Student: An arginine on a strand of the target touches this nanobody's CDR1, CDR2 and framework alike. The target is a PemK-like, MazF-like toxin of a type II toxin-antitoxin system from Paracoccaceae: MRDAAAVPAGTQVPAVGSVHGFRFSFGEQNIRYPHPGIVVMSRVGQKDGKTRCGVIALAITHSTQKTNWDNKDVLRIPVQELERMGLDTAEQWVCLFEQAVAYFPEDTKWIASAGSAHLGQASESFTSLVLEAWNDFRRSR

The nanobody starts as: DVQLQESGGGLVQAGGSLRLSCAASGSDTIYFLDGWWRQAPGKEREFVARIYDVSYTKLADSVKGRFTISIDSAENTLALQMNRLKPEDTAVYYCFAVSYREYWGQGTQVTVSS

Folding the sequences together gives this model.
Amino acid sequence: MRDAAAVPAGTQVPAVGSVHGFRFSFGEQNIRYPHPGIVVMSRVGQKDGKTRCGVIALAITHSTQKTNWDNKDVLRIPVQELERMGLDTAEQWVCLFEQAVAYFPEDTKWIASAGSAHLGQASESFTSLVLEAWNDFRRSR
Amino acid sequence: DVQLQESGGGLVQAGGSLRLSCAASGSDTIYFLDGWWRQAPGKEREFVARIYDVSYTKLADSVKGRFTISIDSAENTLALQMNRLKPEDTAVYYCFAVSYREYWGQGTQVTVSS
């Protein structure tokens, strides 16, 4: 994907740390419903003669499978960040092992509980923690 | 598959500058030119610089203030501008890209003489 010299009118470029709906696989139990994801990488470029925006997002989940995960595979979302990120008040985690690679906004998905495909934005400090955790996770693999 | 090609390495005197470039080819899948890592002889590979978007980058402490990472939108390449080079910057520099998997270049040698 190449960066465009100029971003055409109407092109949406999501910020790193923004939260939107995406389809995640969660292993082979392909999820029938979209989940929130936090954007950790965002890039505008050219694909097939069109200006496109690509993102990498990490899944956010209430996961009932927490006891099957290593603590280093997830990052707990602080209560203060939940509202900012447009999430409900239940305990939730960023899944460092589960990413979506997607075109934005074309591949975003409606999240019924939020009534939107766009949910919110993490603080700069929590965004930095997510990026560091993701970098550390990738290095140990 | 994404194939990465680094360029711009070479021999330079201490205090000099070099600009590394990395271009990707060969894939129909979405990918992101992520950053640079380096490895000196007998040492482990270490992080140098990463770009998440045009306004969000991270540099290793040892290169802050001397190196700048950027995406060249006209050429669609990842660049590392290296200024005020020191002998301890001598290493093979690797370009790194991310998709559903990780891709590494073959590396380019940077040698900084005293």

What surrounds that arginine?

Tutor: Numbering sequentially along each chain, it is target R43. Nearby strands offer greasy side chains such as M41, I56 and V101, and a helix presents L131, N135 and R138. All structures and binding changes here are computed predictions, not measurements.

Student: Call the best design so far the parent. Suppose it takes the mutation Y52A. Is that an upgrade for binding?

Tutor: No, the prediction is more of a wash. In CDR2, Y52 rests against target L131 and W134, hydrogen-bonds to N135 and pairs backbones with S42. Alanine trades these for a backbone hydrogen bond to target R43. The contacts don't explain why that costs so little. The parent stays.

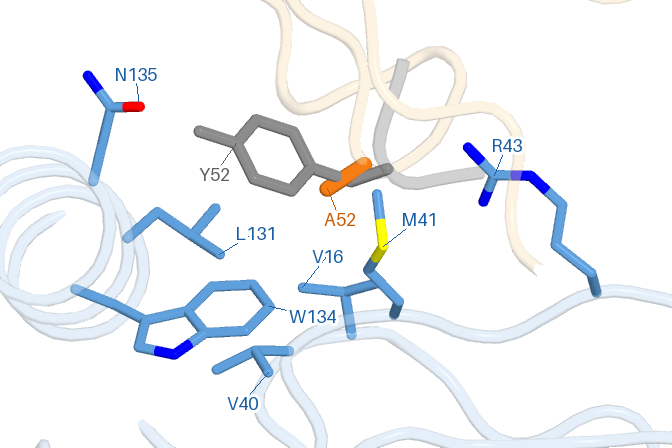
Y52A near target R43, L131, W134 and N135, with the old side chain gray, the new one orange and target residues blue. In every panel, a dashed line is a polar contact in that particular model; the text goes by what most predictions agree on, which may be fewer bonds.

Student: Pick the word for the I30R candidate's binding: stronger or weaker?

Tutor: Neither; it is modelled as about equal, so I30 stays. This CDR1 isoleucine touches target G54, V101 and Y103. Arginine keeps V101 and Y103, plausibly through its long hydrocarbon stem, and hydrogen-bonds to the V101 backbone. Losses elsewhere, including binder R50's hydrogen bond to target N135, may offset that gain.

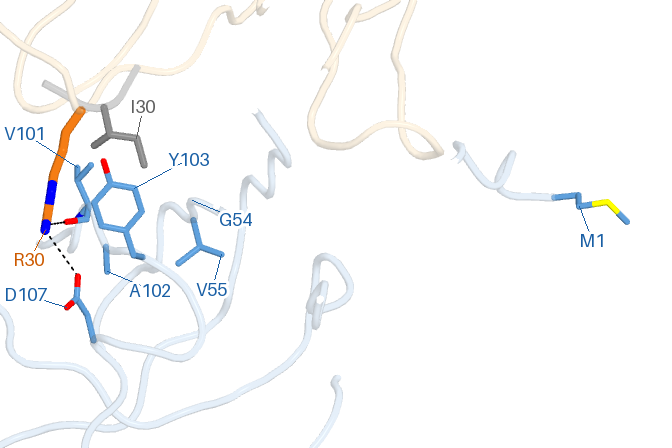
I30R beside target G54, V101 and Y103.

Student: Tell me if L33T with Y52K compromises binding.

Tutor: Yes, predicted binding is severely compromised. The parent's L33 backbone bonds to target R43, while its Y52 spans strand and helix. This candidate cannot be placed reliably on the target, and the two mutations' effects can't be separated.

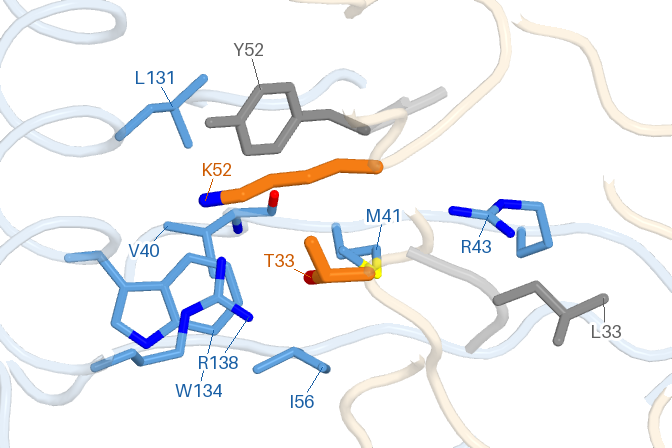
L33T and Y52K laid onto the parent's pose, near target M41, R43, L131 and W134.

Student: What would you expect F32Q to do to binding, if anything?

Tutor: Probably weaken it, going by the prediction. F32 in CDR1 nestles among target M41, R43, G54, V55 and I56. No dependable arrangement emerges with glutamine, whose polar amide is presumably a poor match for that largely nonpolar patch.

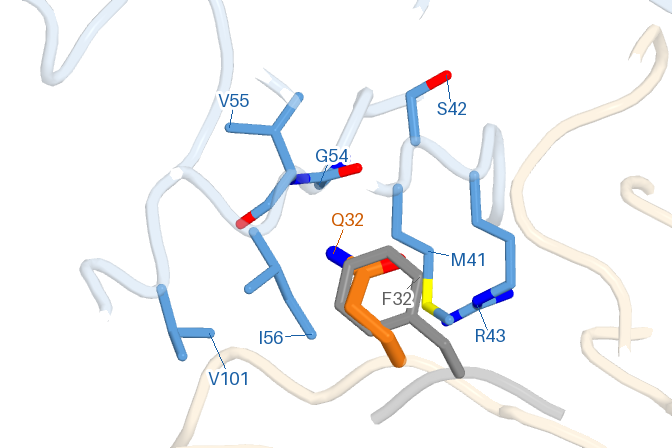
F32Q among target M41, R43, G54, V55 and I56.

Student: Say whether E102G hurts or helps.

Tutor: Neither, as computed, and it isn't kept. E102 in CDR3 only grazes target R138, and glycine makes no lasting contact, so there seems to be little to lose.

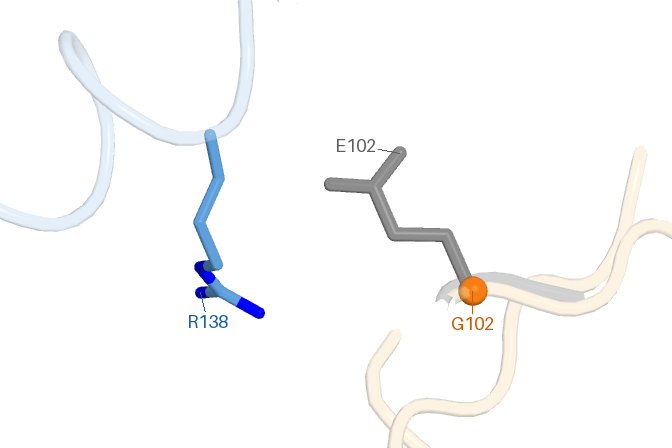
E102G near target R138.

Student: Suppose someone swaps in F32L. Is that an upgrade?

Tutor: Yes, a large predicted upgrade, and this candidate becomes the parent. Leucine keeps all of phenylalanine's partners and adds target S42. The binder's framework also engages further: S73 touches target V44 and hydrogen-bonds to its backbone, while N76 meets target G45. A little packing against the helix is lost. A smaller, still hydrophobic side chain may let the nanobody settle closer to the strand.

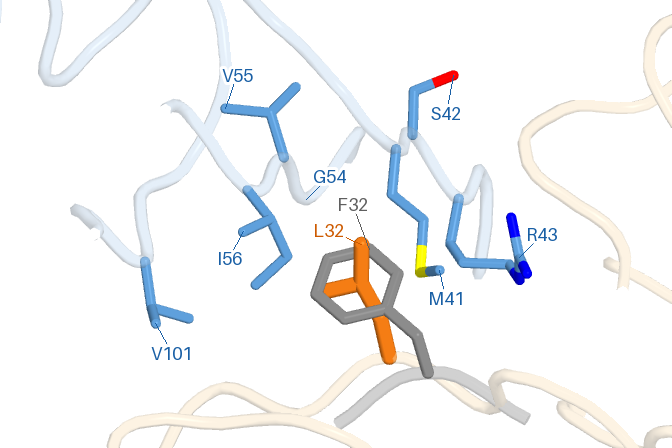
F32L among target M41, S42, R43 and I56.

Student: With Y52K alone, is binding stronger or weaker?

Tutor: Much weaker, in the prediction. Lysine preserves the bonds to target S42 and N135 and touches M41, but gives up L131 and the backbone bond to R43. A positive charge may sit badly between greasy residues and near target R138.

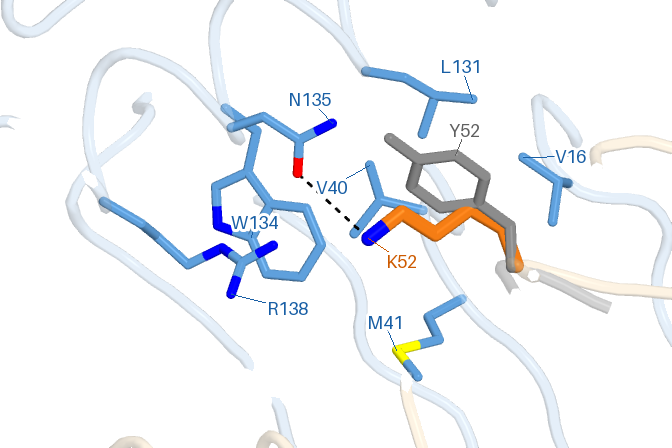
Y52K near target M41, L131, N135 and R138.

Student: Does D28G together with Y52W compromise binding?

Tutor: Yes, modelled binding drops. In CDR1, glycine loses D28's salt bridge and backbone hydrogen bond to target K47. Tryptophan keeps the backbone bonds of Y52 and spreads over target M41, L131, W134 and N135, but no longer hydrogen-bonds to N135. Either mutation could be responsible.

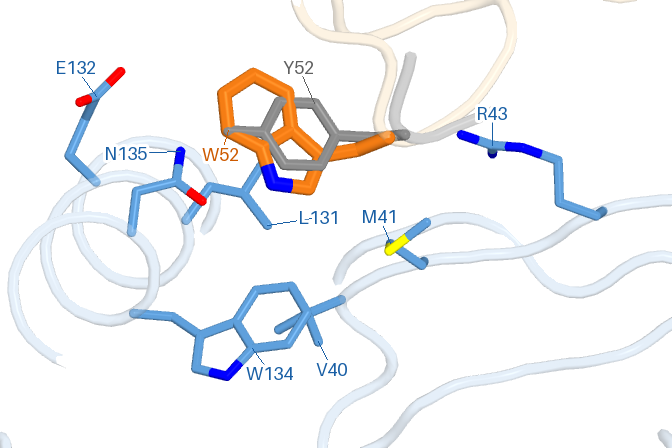
Y52W near target M41, L131, W134 and N135.

Student: What do you expect from D34N?

Tutor: Probably no change in computed binding, so D34 remains. This CDR1 aspartate touches target M41 and forms a salt bridge with R138. Neutral asparagine keeps only M41. New contacts elsewhere, such as binder W37 against target R139 and binder V98 against target W134, may compensate.

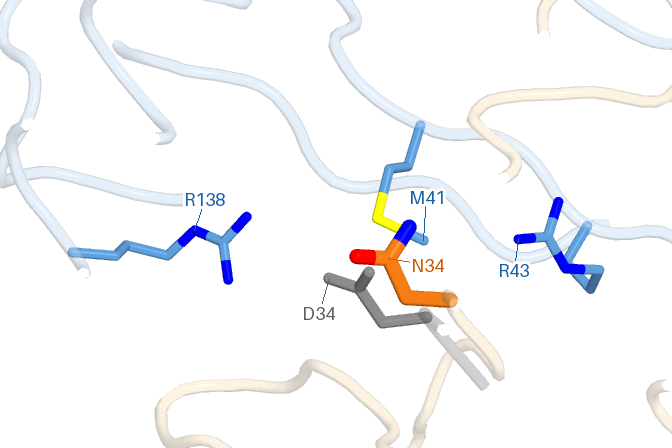
D34N beside target M41, R43 and R138.

Student: Does L32N with R50D hurt or help?

Tutor: It hurts predicted binding badly, leaving no trustworthy pose. Asparagine puts a polar group where L32 meets the target's hydrophobic patch. R50 in CDR2 hydrogen-bonds to target N135 but lies near positive R138, so an acid there might look attractive. Any such benefit is invisible in this pair.

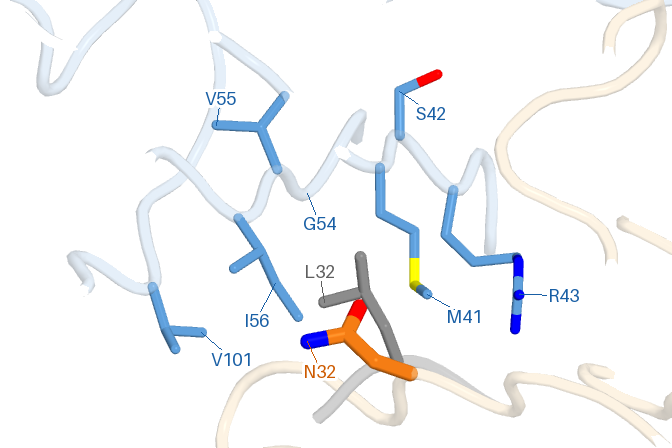
L32N among target M41, R43, V55 and I56.

Student: Would swapping in Y52I be an upgrade?

Tutor: No, a steep computed downgrade. Isoleucine retains the backbone bond to target R43 but loses S42, L131 and N135. Since alanine is tolerated in the earlier parent with similar losses, these can't be the whole explanation. Branching next to the backbone may be awkward here, or the L32 parent may rely more on tyrosine.

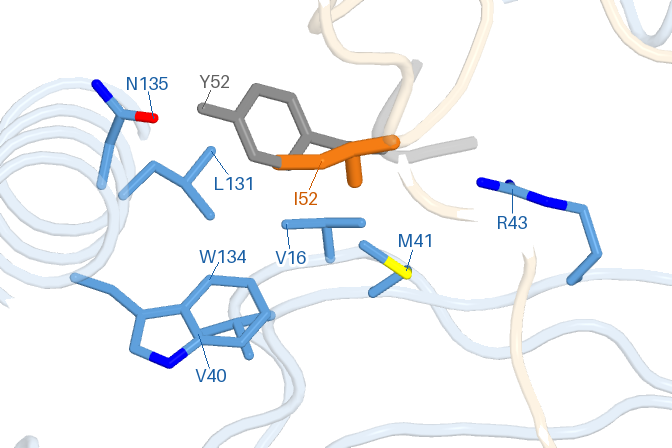
Y52I near target R43, L131 and N135.

Student: Which word fits D53P, stronger or weaker?

Tutor: Weaker, by a wide predicted margin. D53 in CDR2 leans on target V16, and the proline candidate finds no convincing placement. Proline restricts the backbone and removes its amide hydrogen, which could distort the loop where binder I51 and Y52 bond to the target strand.

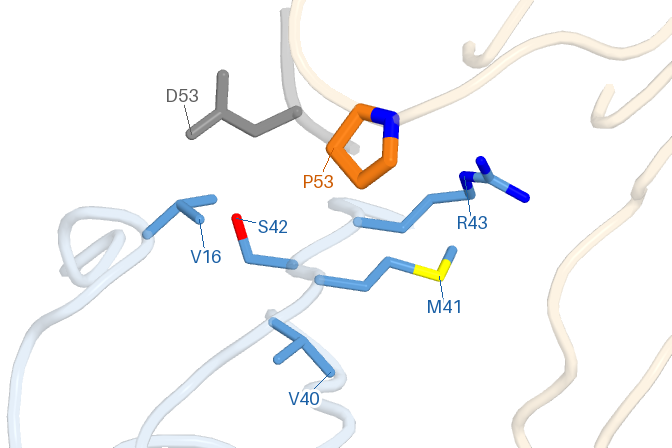
D53P near target V16, S42 and R43.

Student: Tell me if R50Q plus Y52D compromises binding.

Tutor: Yes, heavily, according to the prediction, and the pose is uncertain. In the parent, R50 and Y52 both hydrogen-bond to target N135. Replacing the ring beside target L131 with a short, charged side chain is a plausible cause, though R50Q may contribute.

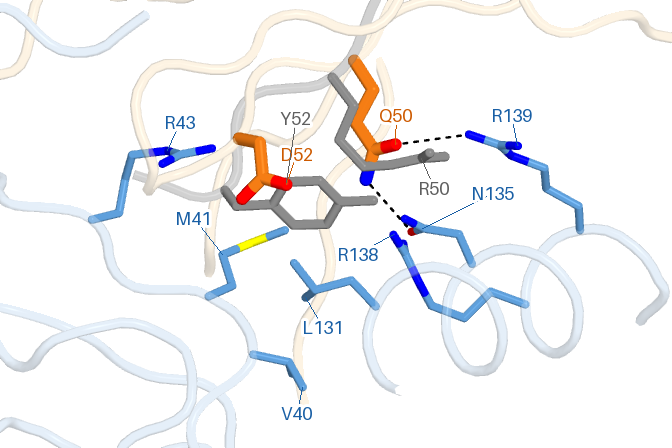
R50Q and Y52D near target L131, N135 and R138.

Student: What might I30H with L32W do to binding strength, if anything?

Tutor: They are expected to weaken it greatly. The parent's I30 lies against target V101, A102 and Y103, and its L32 fits among target M41, R43 and I56. With both mutations, it is unclear how the nanobody would sit. Tryptophan may be too bulky for a spot that prefers leucine to phenylalanine, and histidine is more polar than isoleucine, but the blame can't be divided.

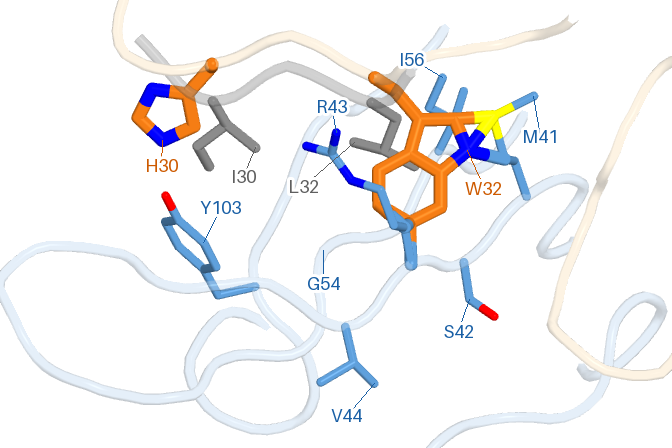
I30H and L32W near target M41, R43, I56 and Y103.

Student: Say whether D34E hurts or helps.

Tutor: It helps predicted binding, and E34 joins the parent. Glutamate keeps the contact with target M41 and the salt bridge to R138, and binder V98 now reaches M41 too, although hydrogen bonds to target K47 and N135 from binder D28 and R50 lapse. Since asparagine does about as well as aspartate, charge alone seems insufficient. The extra methylene may let the charges pair more comfortably, but the contacts don't settle that.

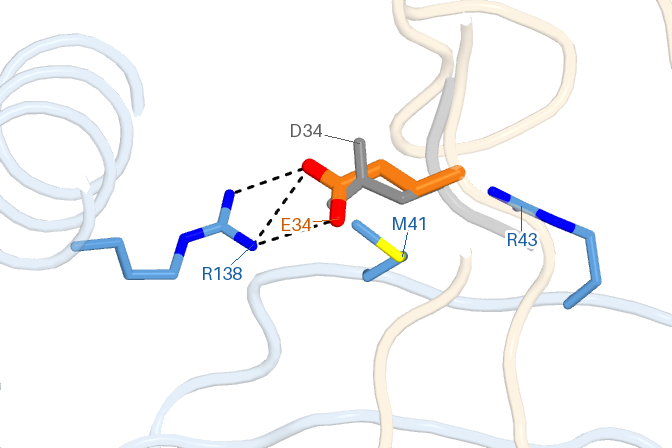
D34E beside target M41, R43 and R138.

Student: Suppose S27D goes in. Is that an upgrade?

Tutor: No, it is modelled as a wash, and S27 stays. This CDR1 serine just brushes target K47, and aspartate holds no steady contact with the target. An added charge probably gains little when it doesn't reach a partner.

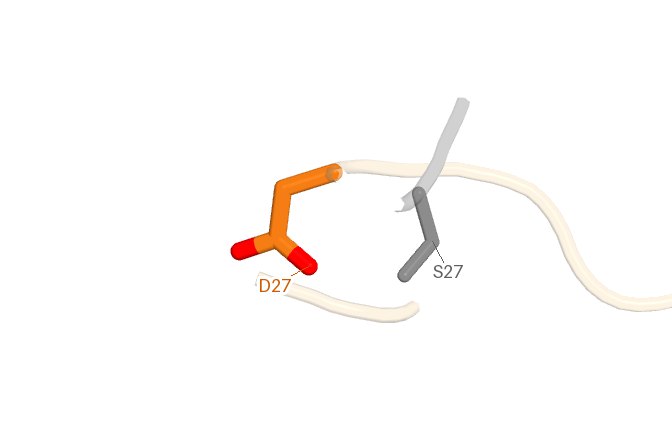
S27D, with no target residue close enough to be drawn.

Student: Pick the word for a candidate with D53S and Y56R: stronger or weaker?

Tutor: Stronger, as computed, and both mutations are carried forward. In CDR2, Y56 rests on target V16 and L131. Arginine keeps both contacts and adds a salt bridge to target E124, so it appears to suit a greasy surface with an acid at its edge. Serine loosens D53's contact with target V16, only skimming V16, S42 and R43. The salt bridge is a tempting explanation, but neither mutation appears alone, so the credit goes to the pair.

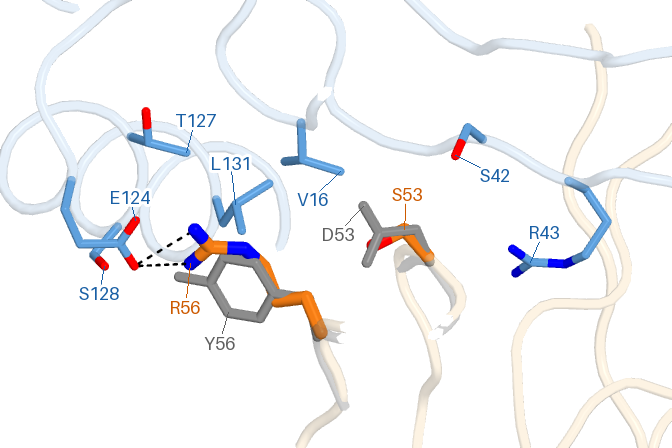
D53S and Y56R near target V16, S42, R43, E124 and L131.

Student: Does L32P with S53T compromise binding?

Tutor: Yes, predicted binding suffers badly, and the candidate has no reliable position on the target. Proline probably can't fill leucine's space between target M41 and I56, and it may bend the backbone next to binder L33, which bonds to target R43. Threonine looks like a milder change at a lightly touching position, though its share is unknown.

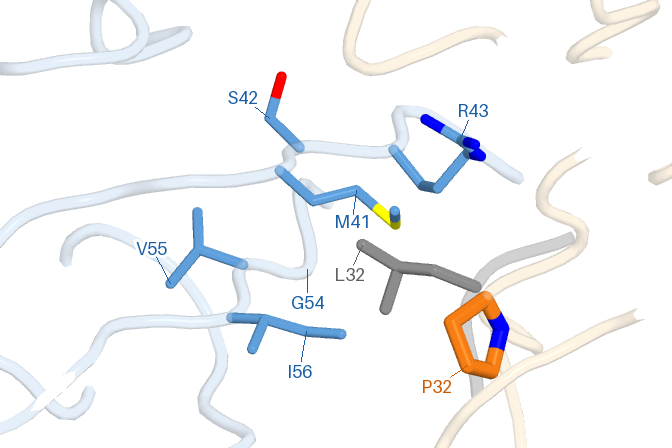
L32P among target M41, S42, R43, G54, V55 and I56.

Student: Which design comes out best overall?

Tutor: The one carrying F32L, D34E, D53S and Y56R. It is predicted to bind far better than the start, with a confidently modelled interface: DVQLQESGGGLVQAGGSLRLSCAASGSDTIYLLEGWWRQAPGKEREFVARIYSVSRTKLADSVKGRFTISIDSAENTLALQMNRLKPEDTAVYYCFAVSYREYWGQGTQVTVSS

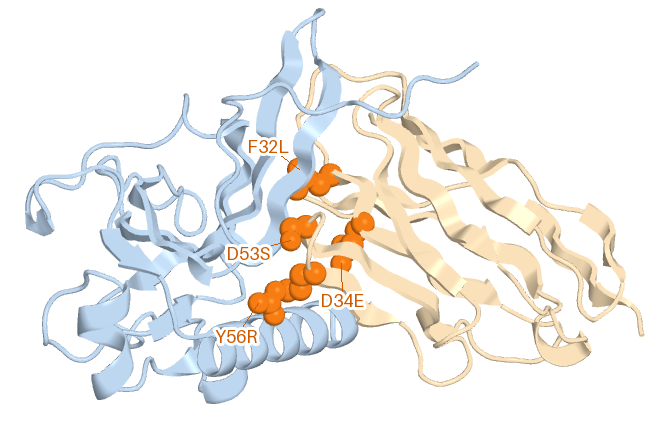
The whole final complex, with the target pale blue, the binder pale orange and the side chains that differ from the start as orange spheres.

Student: So what does this target want from a binder?

Tutor: Above all, the predictions favor a medium-sized hydrophobic side chain at binder position 32, against target M41, R43, G54, V55 and I56. Leucine beats phenylalanine there, and glutamine falls short of it. Binder I30, V98 and Y100 extend the nonpolar contact across the strands, while the backbones of binder L33, I51 and Y52 hold target R43. Tyrosine remains the choice at 52, where it reaches target L131 and N135, although alanine is tolerated in the starting design.

Around that core, they favor glutamate at binder 34, facing target R138, and serine at 53 together with arginine at 56, which reaches target E124. The mutations at the fringe positions 27 and 102 make little difference.

They argue against lysine or isoleucine at binder 52, proline at 53 and a polar amide at 32. Tryptophan or proline at 32 and aspartate at 52 also look risky, though each appears only alongside another mutation.